# Designing a minibinder for a Chloroflexota methyltransferase domain

Our target was a methyltransferase type 11 domain-containing protein from unclassified Chloroflexota.

Target sequence: MTLLDISTRQLRTVRELAKREGLRIRFVHGDMRDLSRFKPETFDLVWHCHSLVFVREAARVIREVARVLAPGGTYVLSTMHPTTLRLYGTYRDGGWRPRTSYFDDAAVPHSTVEDATWDFGETKVYAPTIEFGHTFETIVNALSGAGLVTDGLWEFSPNPPDPKAAPGSDDHLEMLFPAFIEVRARKPKSP

Starting binder: KKFLVFIKLYLPKGSPFRWKDLIIILRKIIKILKAMPKGKTVIEAFNSSSEEEIEEEEIEIEIELSSSIEDPPVLPRTISLTIVITI

Folding the sequences together gives this model.
């Protein structure tokens, strides 16, 4: 069952709640990896919010981002830090011990069945995803190859450092290495 | 202004997804998008305490739901959305 299979009553409720917030929502069916339905120079800003990981061919998708951006438009990429991504779940014997290669853009597997298992109250669901760890080289070269000019890159973790973080926890790792990056790039204005 | 957002949403462990949460998420996205052209990072926009009263101009949102090659589980842990926002 997809979000498109929700009942007509649920859809009406969502639309009514959204309208109270000044939002008019419509739902369509599609594939987030396929930008061909969008015309060139349509958007003032495109944002990949932790979603480029679903795309194996990052350079191809970023060329499509450049196509759909208006001149002077902005592209924002928010994603896991390409290096730190390799360290989660690897703590052993007082140290972080990477087990996957940074140079391999193949799918990054979940470390355990529990990592891919979700609790929805009365049921537990195994729902793995296929995600691709894009390197800094891939990202920077895709942006340049698409004719986008990089305005900056920021590295950060979501929380302030916690000196009491348990060894090997995500909080421990994220005080030592940034969890995320944000890259901003712009499409040049027409001459 | 027209915005295109591709977002991965994680469902919290032990918490069922509620459709009311989608509205909250969309409001946060819109707040962040209004701050980004001013040069703020996502974190700066998310943490901003300078709250403008939102003018009541209607905001159009189109949400594209991914089709699956395989039948999805009953309630997927990760939801992938394409959102078109016109302000």
């Amino acid at each position: 069952m997809t979000l498109l299979d929700i009942s007509t009553r649920q859809l009406r409720t969502v639309r009514e709640l959204a309208k109270r917030e000044g939002l008019r929502i419509r739902f369509v069916h599609g594939d987030m990896r396929d930008l061909s339905r969008f015309k060139p120079e349509t958007f003032d800003l495109v944002w990949h919010c932790h979603s480029l990981v679903f795309v194996r061919e990052a350079a191809r998708v970023i060329r499509e981002v450049a196509r759909v951006l208006a001149p002077g438009g902005t592209y924002v990429l928010s994603t896991m830090h390409p290096t730190t991504l390799r360290l989660y779940g690897t703590y052993r014997d007082g140290g972080w011990r990477p087990r996957t290669s940074y140079f391999d853009d193949a799918a990054v597997p979940h470390s355990t069945v529990e990592d891919a298992t979700w609790d929805f109250g009365e049921t537990k669901v195994y729902a793995p995803t296929i995600e691709f760890g894009h390197t800094f080289e891939t990202i920077v070269n895709a942006l340049s190859g698409a004719g986008l000019v990089t305005d900056g890159l920021w590295e950060f973790s979501p929380n302030p450092p916690d000196p009491k973080a348990a060894p090997g926890s995500d909080d421990h790792l994220e005080m030592l290495f940034p969890a995320f990056i944000e890259v901003r790039a712009r499409k040049p204005k027409s001459p | 202004k027209k915005f295109l957002v591709f977002i991965k949403l994680y469902l919290p462990k032990g918490s069922p997804f509620r459709w009311k949460d989608l509205i909250i998420i969309l409001r946060k996205i819109i707040k962040i998008l209004k701050a980004m052209p001013k040069g703020k990072t996502v974190i700066e926009a998310f943490n901003s305490s300078s709250e403008e009263e939102i003018e009541e101009e209607e905001i159009e949102i189109e949400i594209e739901l991914s089709s699956s090659i395989e039948d999805p589980p009953v309630l997927p842990r990760t939801i992938s959305l394409t959102i078109v926002i016109t302000i």

Every structure and binding effect here is a computer model's best guess, and none was measured.

## Design 1

We begin with Tyr10→Phe and Arg27→Lys in the starting binder, our first parent. Tyr10 had no stable target contact, while Arg27, on the first helix, formed a salt bridge and hydrogen bond with target Glu21.

This design ranked far lower and was dropped. The binder shifted, and neither new residue held the target. Perhaps lysine could not reproduce arginine's hydrogen bonding, though Phe10 may have contributed.

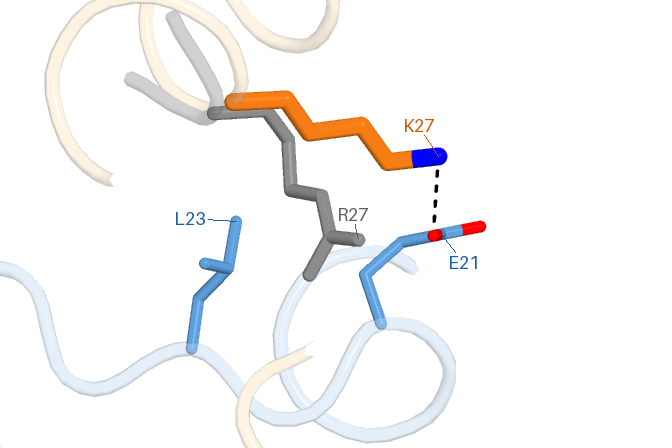
Arg27→Lys near target Glu21 and Leu23, with the old side chain gray, the new one orange and target residues blue. These views use one predicted model apiece and draw its polar contacts as dashes; the text counts only contacts that most of the models share.

## Design 2

Next came two loop replacements, Pro73→Phe and Arg77→Val. Pro73 had no lasting contact; Arg77 lay against target Trp118 and hydrogen-bonded to Thr117's backbone.

The pair was predicted to be harmless, and the parent stayed. In a shifted pose, Val77 met target Ala127 and Phe73 remained free, so the arginine's contacts seemed dispensable.

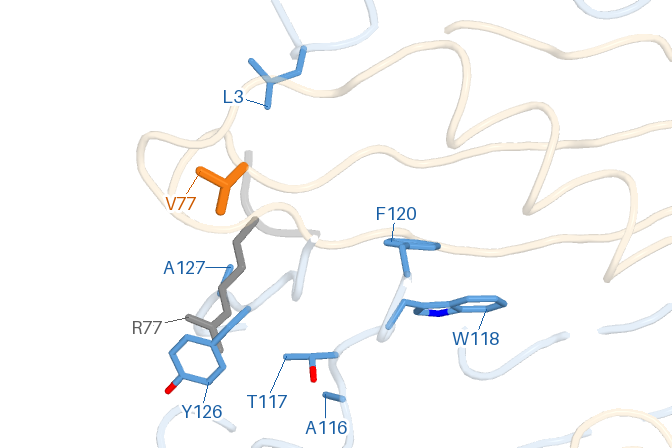
Arg77→Val with target Thr117, Trp118 and Ala127.

## Design 3

Now consider Leu26→Gln and Lys40→Glu. Helical Leu26 grazed target Leu23 and Ile25, and loop residue Lys40 hydrogen-bonded through its backbone to target Arg184.

Predicted affinity was much lower, so we kept the parent. The model could not place this binder reliably. A polar glutamine may have suited that hydrophobic spot poorly, but the charge reversal could also have mattered.

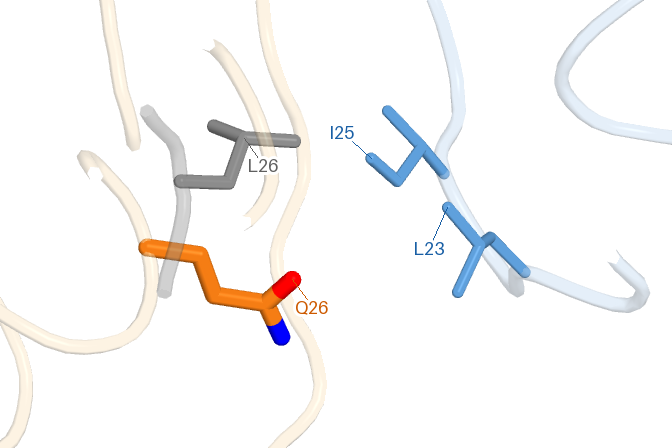
Leu26→Gln beside target Leu23 and Ile25.

## Design 4

Here we had Ile23→Val and Glu64→Gln. Helical Ile23 rested on target Ala18 and Glu21. Glu64, in the second strand, touched target Val28 and Gly30 and paired with Arg37.

This was a better predicted binder and became the parent. Val23 added a contact with target Leu17. Gln64 traded the salt bridge for hydrogen bonds to target Arg37 and Asp31's backbone, plausibly because an amide both donates and accepts. Either replacement could explain the gain.

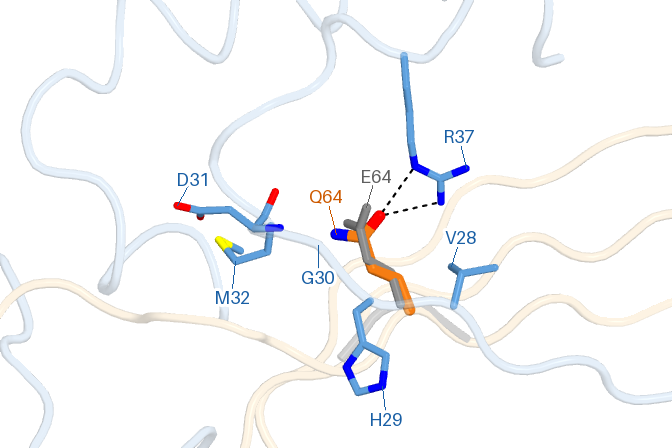
Glu64→Gln among target Val28, Gly30, Asp31 and Arg37.

## Design 5

Gln64→Ile and Leu65→Ile followed. Gln64 made the hydrogen bonds we just saw, while Leu65 touched target Leu4, Phe27 and His29.

The ranking hardly moved, and the parent stood. Ile64 nestled against target Gly30, Met32, Arg37 and Phe38, perhaps making up in packing for the lost hydrogen bonds. Ile65 preserved the strand pairing.

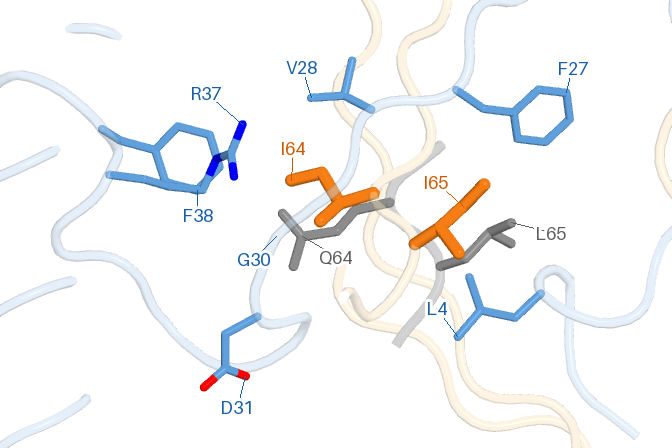
Gln64→Ile and Leu65→Ile with target Leu4, Phe27, Arg37 and Phe38.

## Design 6

Take Lys2→Gly and Pro76→Arg. Lys2, in the first strand, touched target Thr42 and Phe43 and bonded through its backbone to Asp44. Pro76 brushed target Asp115, Trp118 and Thr129.

Predicted affinity was essentially unchanged, leaving the parent in place. Gly2 bonded to target Asp44 and Leu45, and Arg76 leaned on Trp118. At position 2, the backbone probably mattered most.

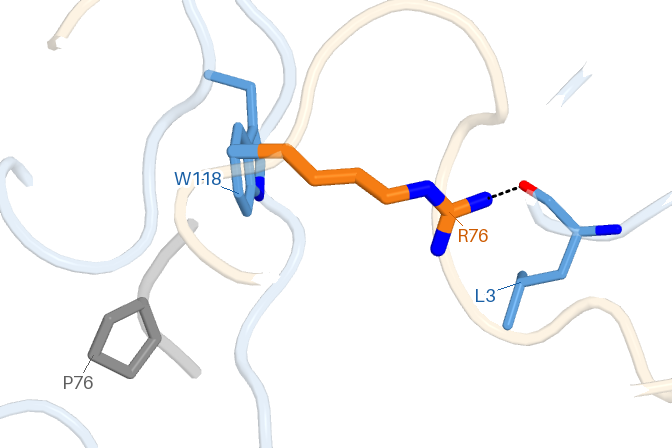
Pro76→Arg near target Leu3 and Trp118, with the old binder overlaid on the new pose.

## Design 7

Leu4→Met and Val84→Ser altered two strand residues sharing one patch. Both touched target Phe38 and Phe43, and binder Leu4 also reached Val46.

Together they were predicted to be harmful and were discarded. Met4 retained leucine's contacts, but Ser84 only skimmed the rings. Small, polar serine probably covered them poorly, although the methionine was never tested alone.

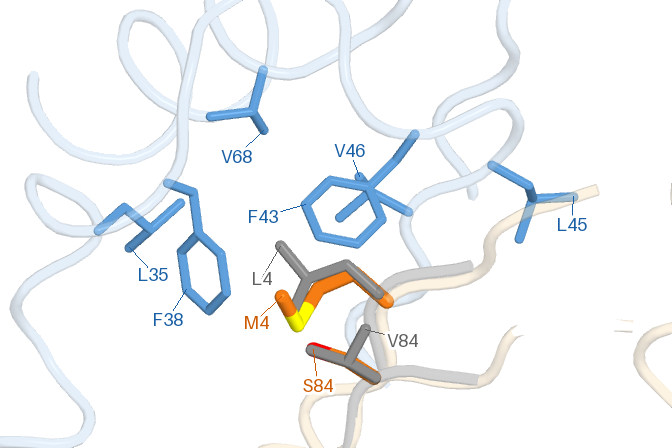
Leu4→Met and Val84→Ser against target Phe38, Phe43 and Val46.

## Design 8

Back in the long loop came Glu70→Tyr and Val74→Ser. Glu70 formed a salt bridge with target Arg33, while Val74 grazed target Pro128 and Thr129.

The design ranked about level with the parent, which we retained. Tyr70 only brushed target Arg33, and Ser74 target Leu3, suggesting that the salt bridge contributed little.

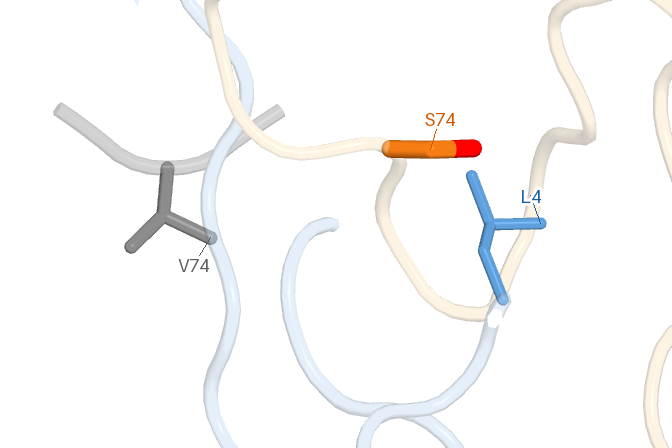
Val74→Ser near target Leu4, with the old binder superimposed on the new pose.

## Design 9

Ile61→Lys came with Pro73→Phe. Ile61 lay on target Leu23 and Ile25, pairing its backbone with Arg24 and Arg26; Pro73 skimmed target Pro128.

The result was a poorer predicted binder, and we set it aside. The pose moved, leaving both new residues without stable contacts. Since design 2 tolerated Phe73, the likelier cause was a charge on a hydrophobic patch.

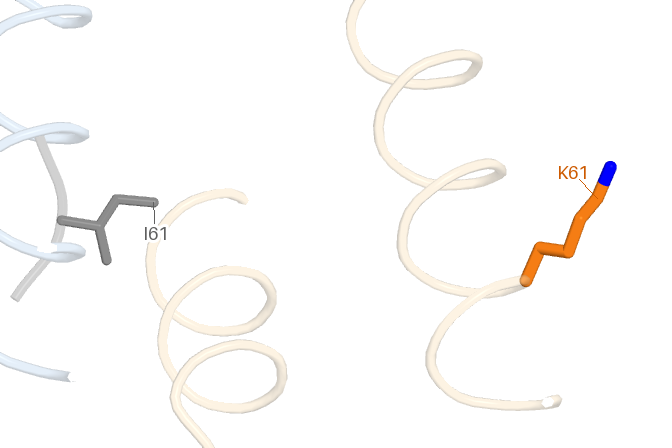
Ile61→Lys, with the old binder overlaid on the new pose and no target residue near enough to draw.

## Design 10

Further along that strand were Ile63→Leu and Gln64→Gly. Ile63 touched target Ile25 and Phe27 and paired with Arg26 and Val28; Gln64 bonded to target Asp31 and Arg37.

This one ranked far below the parent and went no further. The binder shifted and both positions lost their grip. Leucine favors strands less than isoleucine, and glycine is very flexible, so the strand may have loosened.

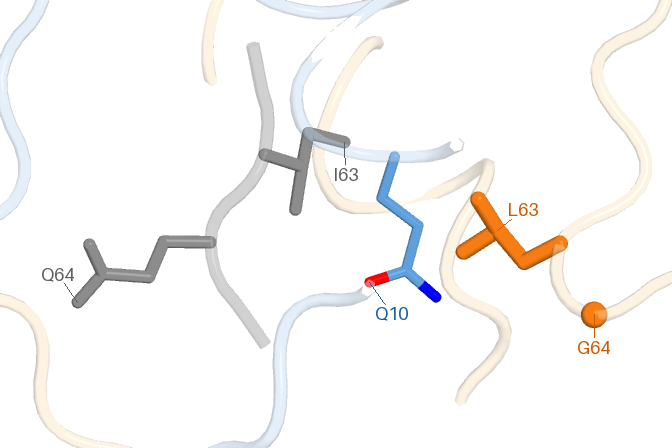
Ile63→Leu and Gln64→Gly with target Gln10, the old binder overlaid on the new pose.

## Design 11

Next were Ile59→Ala and Leu75→Ile. Ile59 paired with target Gly22 and Arg24 and touched Leu23, while Leu75 rested on target Thr129.

The replacements were predicted to be harmless, and the parent remained. Ala59 kept the backbone bonds, and Ile75 lost its contact. Apparently neither original side chain was essential.

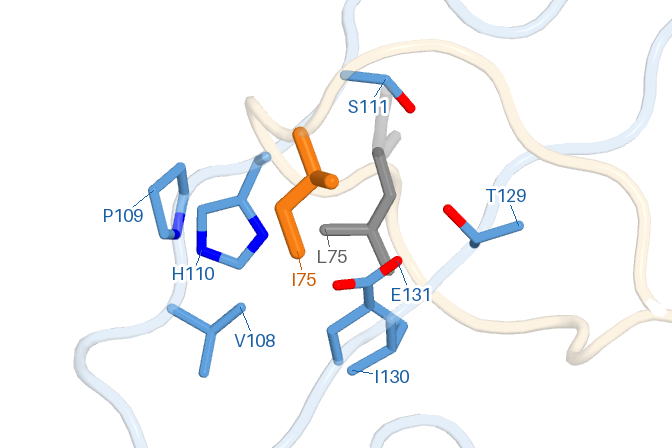
Leu75→Ile near target His110, Thr129 and Ile130.

## Design 12

Now take Leu4→Asn and Glu58→Gln. Besides covering its hydrophobic patch, binder Leu4 paired with target Leu45 and Trp47. Glu58 formed a salt bridge with target Arg24.

Predicted affinity fell far lower, so the parent was kept. The first strand slipped, with Asn4 now bonding to target Asp44 and Leu45, and Gln58 lost the bridge. Design 11 lost that bridge without penalty, which points toward polar asparagine dislodging the strand.

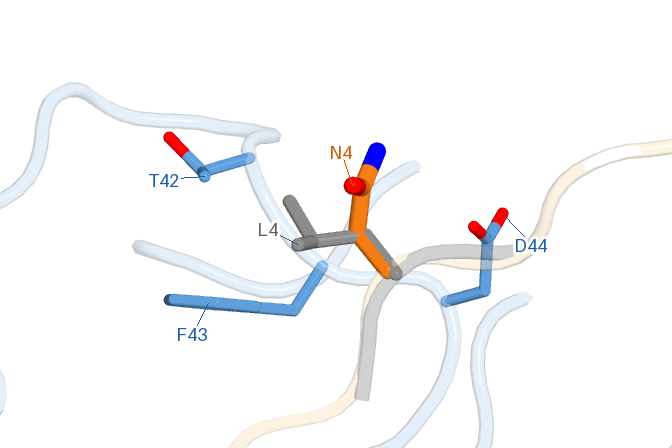
Leu4→Asn with target Thr42, Phe43 and Asp44, the old binder superimposed on the new pose.

## Design 13

Then came Leu11→Lys and Met36→Leu. Loop residue Leu11 touched target Trp118. Helical Met36 contacted target Leu45, Trp47 and Val76, with a backbone bond to Arg184.

The pair was predicted to be helpful and gave us a new parent. Lys11 still touched target Trp118 and added hydrogen bonds to the backbones of Glu114, Asp115 and Thr117. Leu36 kept only target Leu45 and Arg184. Lysine's long stem and charged tip offer the likelier explanation, though neither replacement was isolated.

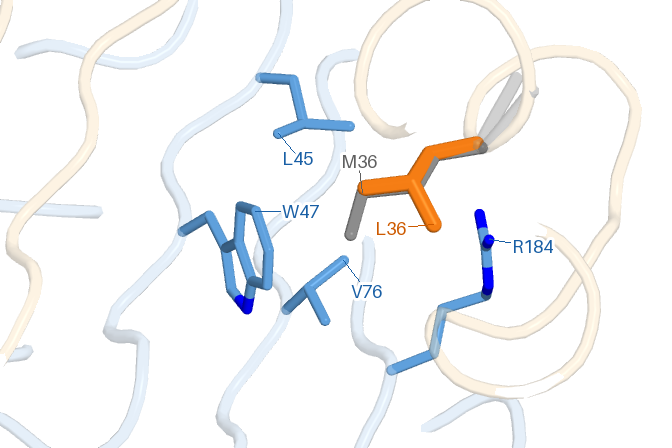
Met36→Leu with target Leu45, Trp47, Val76 and Arg184.

## Design 14

Lys40→Glu returned, this time with Val74→Ile. Lys40's backbone bonded to target Arg184, while Val74 had no persistent contact.

This design ranked lower and was dropped. Glu40 kept the bond and Ile74 stayed free, so these contacts don't explain the loss. Both designs carrying Glu40 fared poorly, which casts suspicion on it.

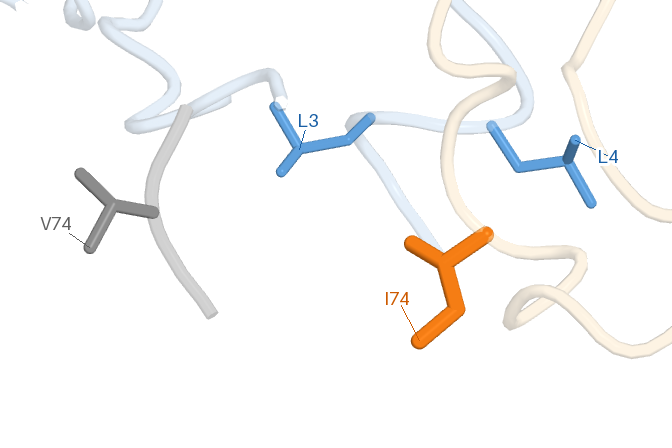
Val74→Ile near target Leu3 and Leu4, with the old binder overlaid on the new pose.

## Design 15

Consider Lys8→Asp with Ile63→Leu. Lys8, in the first strand, paired with target Cys49, touched His50 and Phe54, and formed a salt bridge with Glu131. Ile63 lay on target Ile25 and Phe27.

It was a far poorer predicted binder, and the parent stayed. Leu63 preserved its contacts, whereas Asp8 touched only target Ser51 and Phe54. Repulsion from target Glu131 is plausible, but design 2 tolerated losing that bridge, and Leu63 appeared in two large losses.

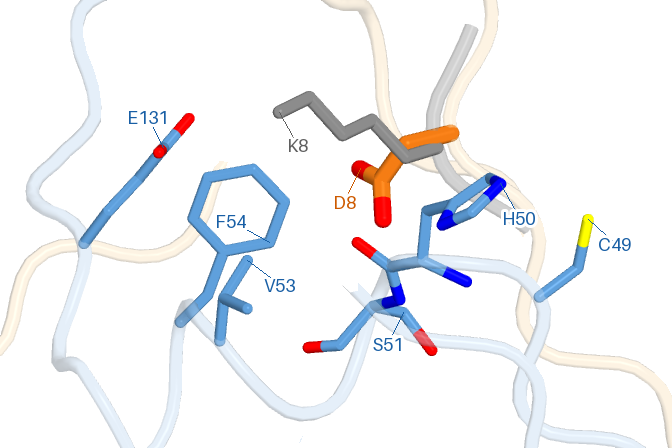
Lys8→Asp among target Cys49, His50, Phe54 and Glu131.

## What the target wants

Design 13 was the best overall, ranking far above the start with a confidently modelled interface. It carried Leu11→Lys, Ile23→Val, Met36→Leu and Glu64→Gln.

Final binder: KKFLVFIKLYKPKGSPFRWKDLVIILRKIIKILKALPKGKTVIEAFNSSSEEEIEEEEIEIEIQLSSSIEDPPVLPRTISLTIVITI

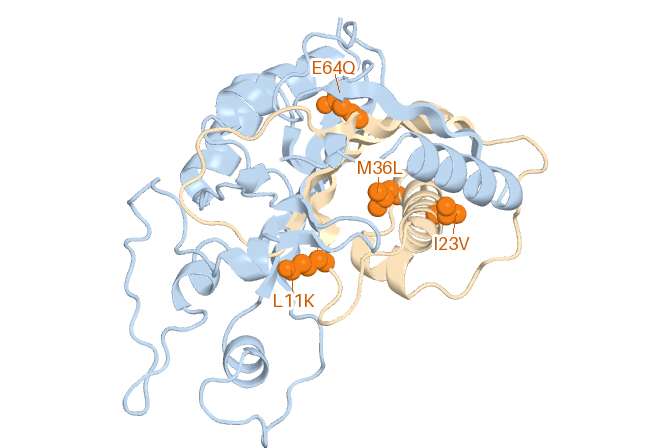
The final complex, with the target pale blue, the binder pale orange and the changed side chains as orange spheres.

The predictions favor two binder strands pairing with the target's backbone, one along target Asp44 to Cys49 and the other along Gly22 to Gly30. Their side chains should cover the hydrophobic patches: binder Leu4, Phe6 and neighboring Val84 around target Phe38, Phe43 and Val46, and binder Ile61 and Ile63 over target Leu23, Ile25 and Phe27.

Around that core, they favor lysine at binder positions 8 and 11, glutamine or isoleucine at 64, and valine at 23. The side chains at 2 and 59 and the loop from 70 to 77 looked more forgiving.

Although every replacement was tested with a partner, the predictions argue against polar residues at binder positions 4, 26, 61 and 84, acids at 8 and 40, lysine at 27, leucine at 63 and glycine at 64.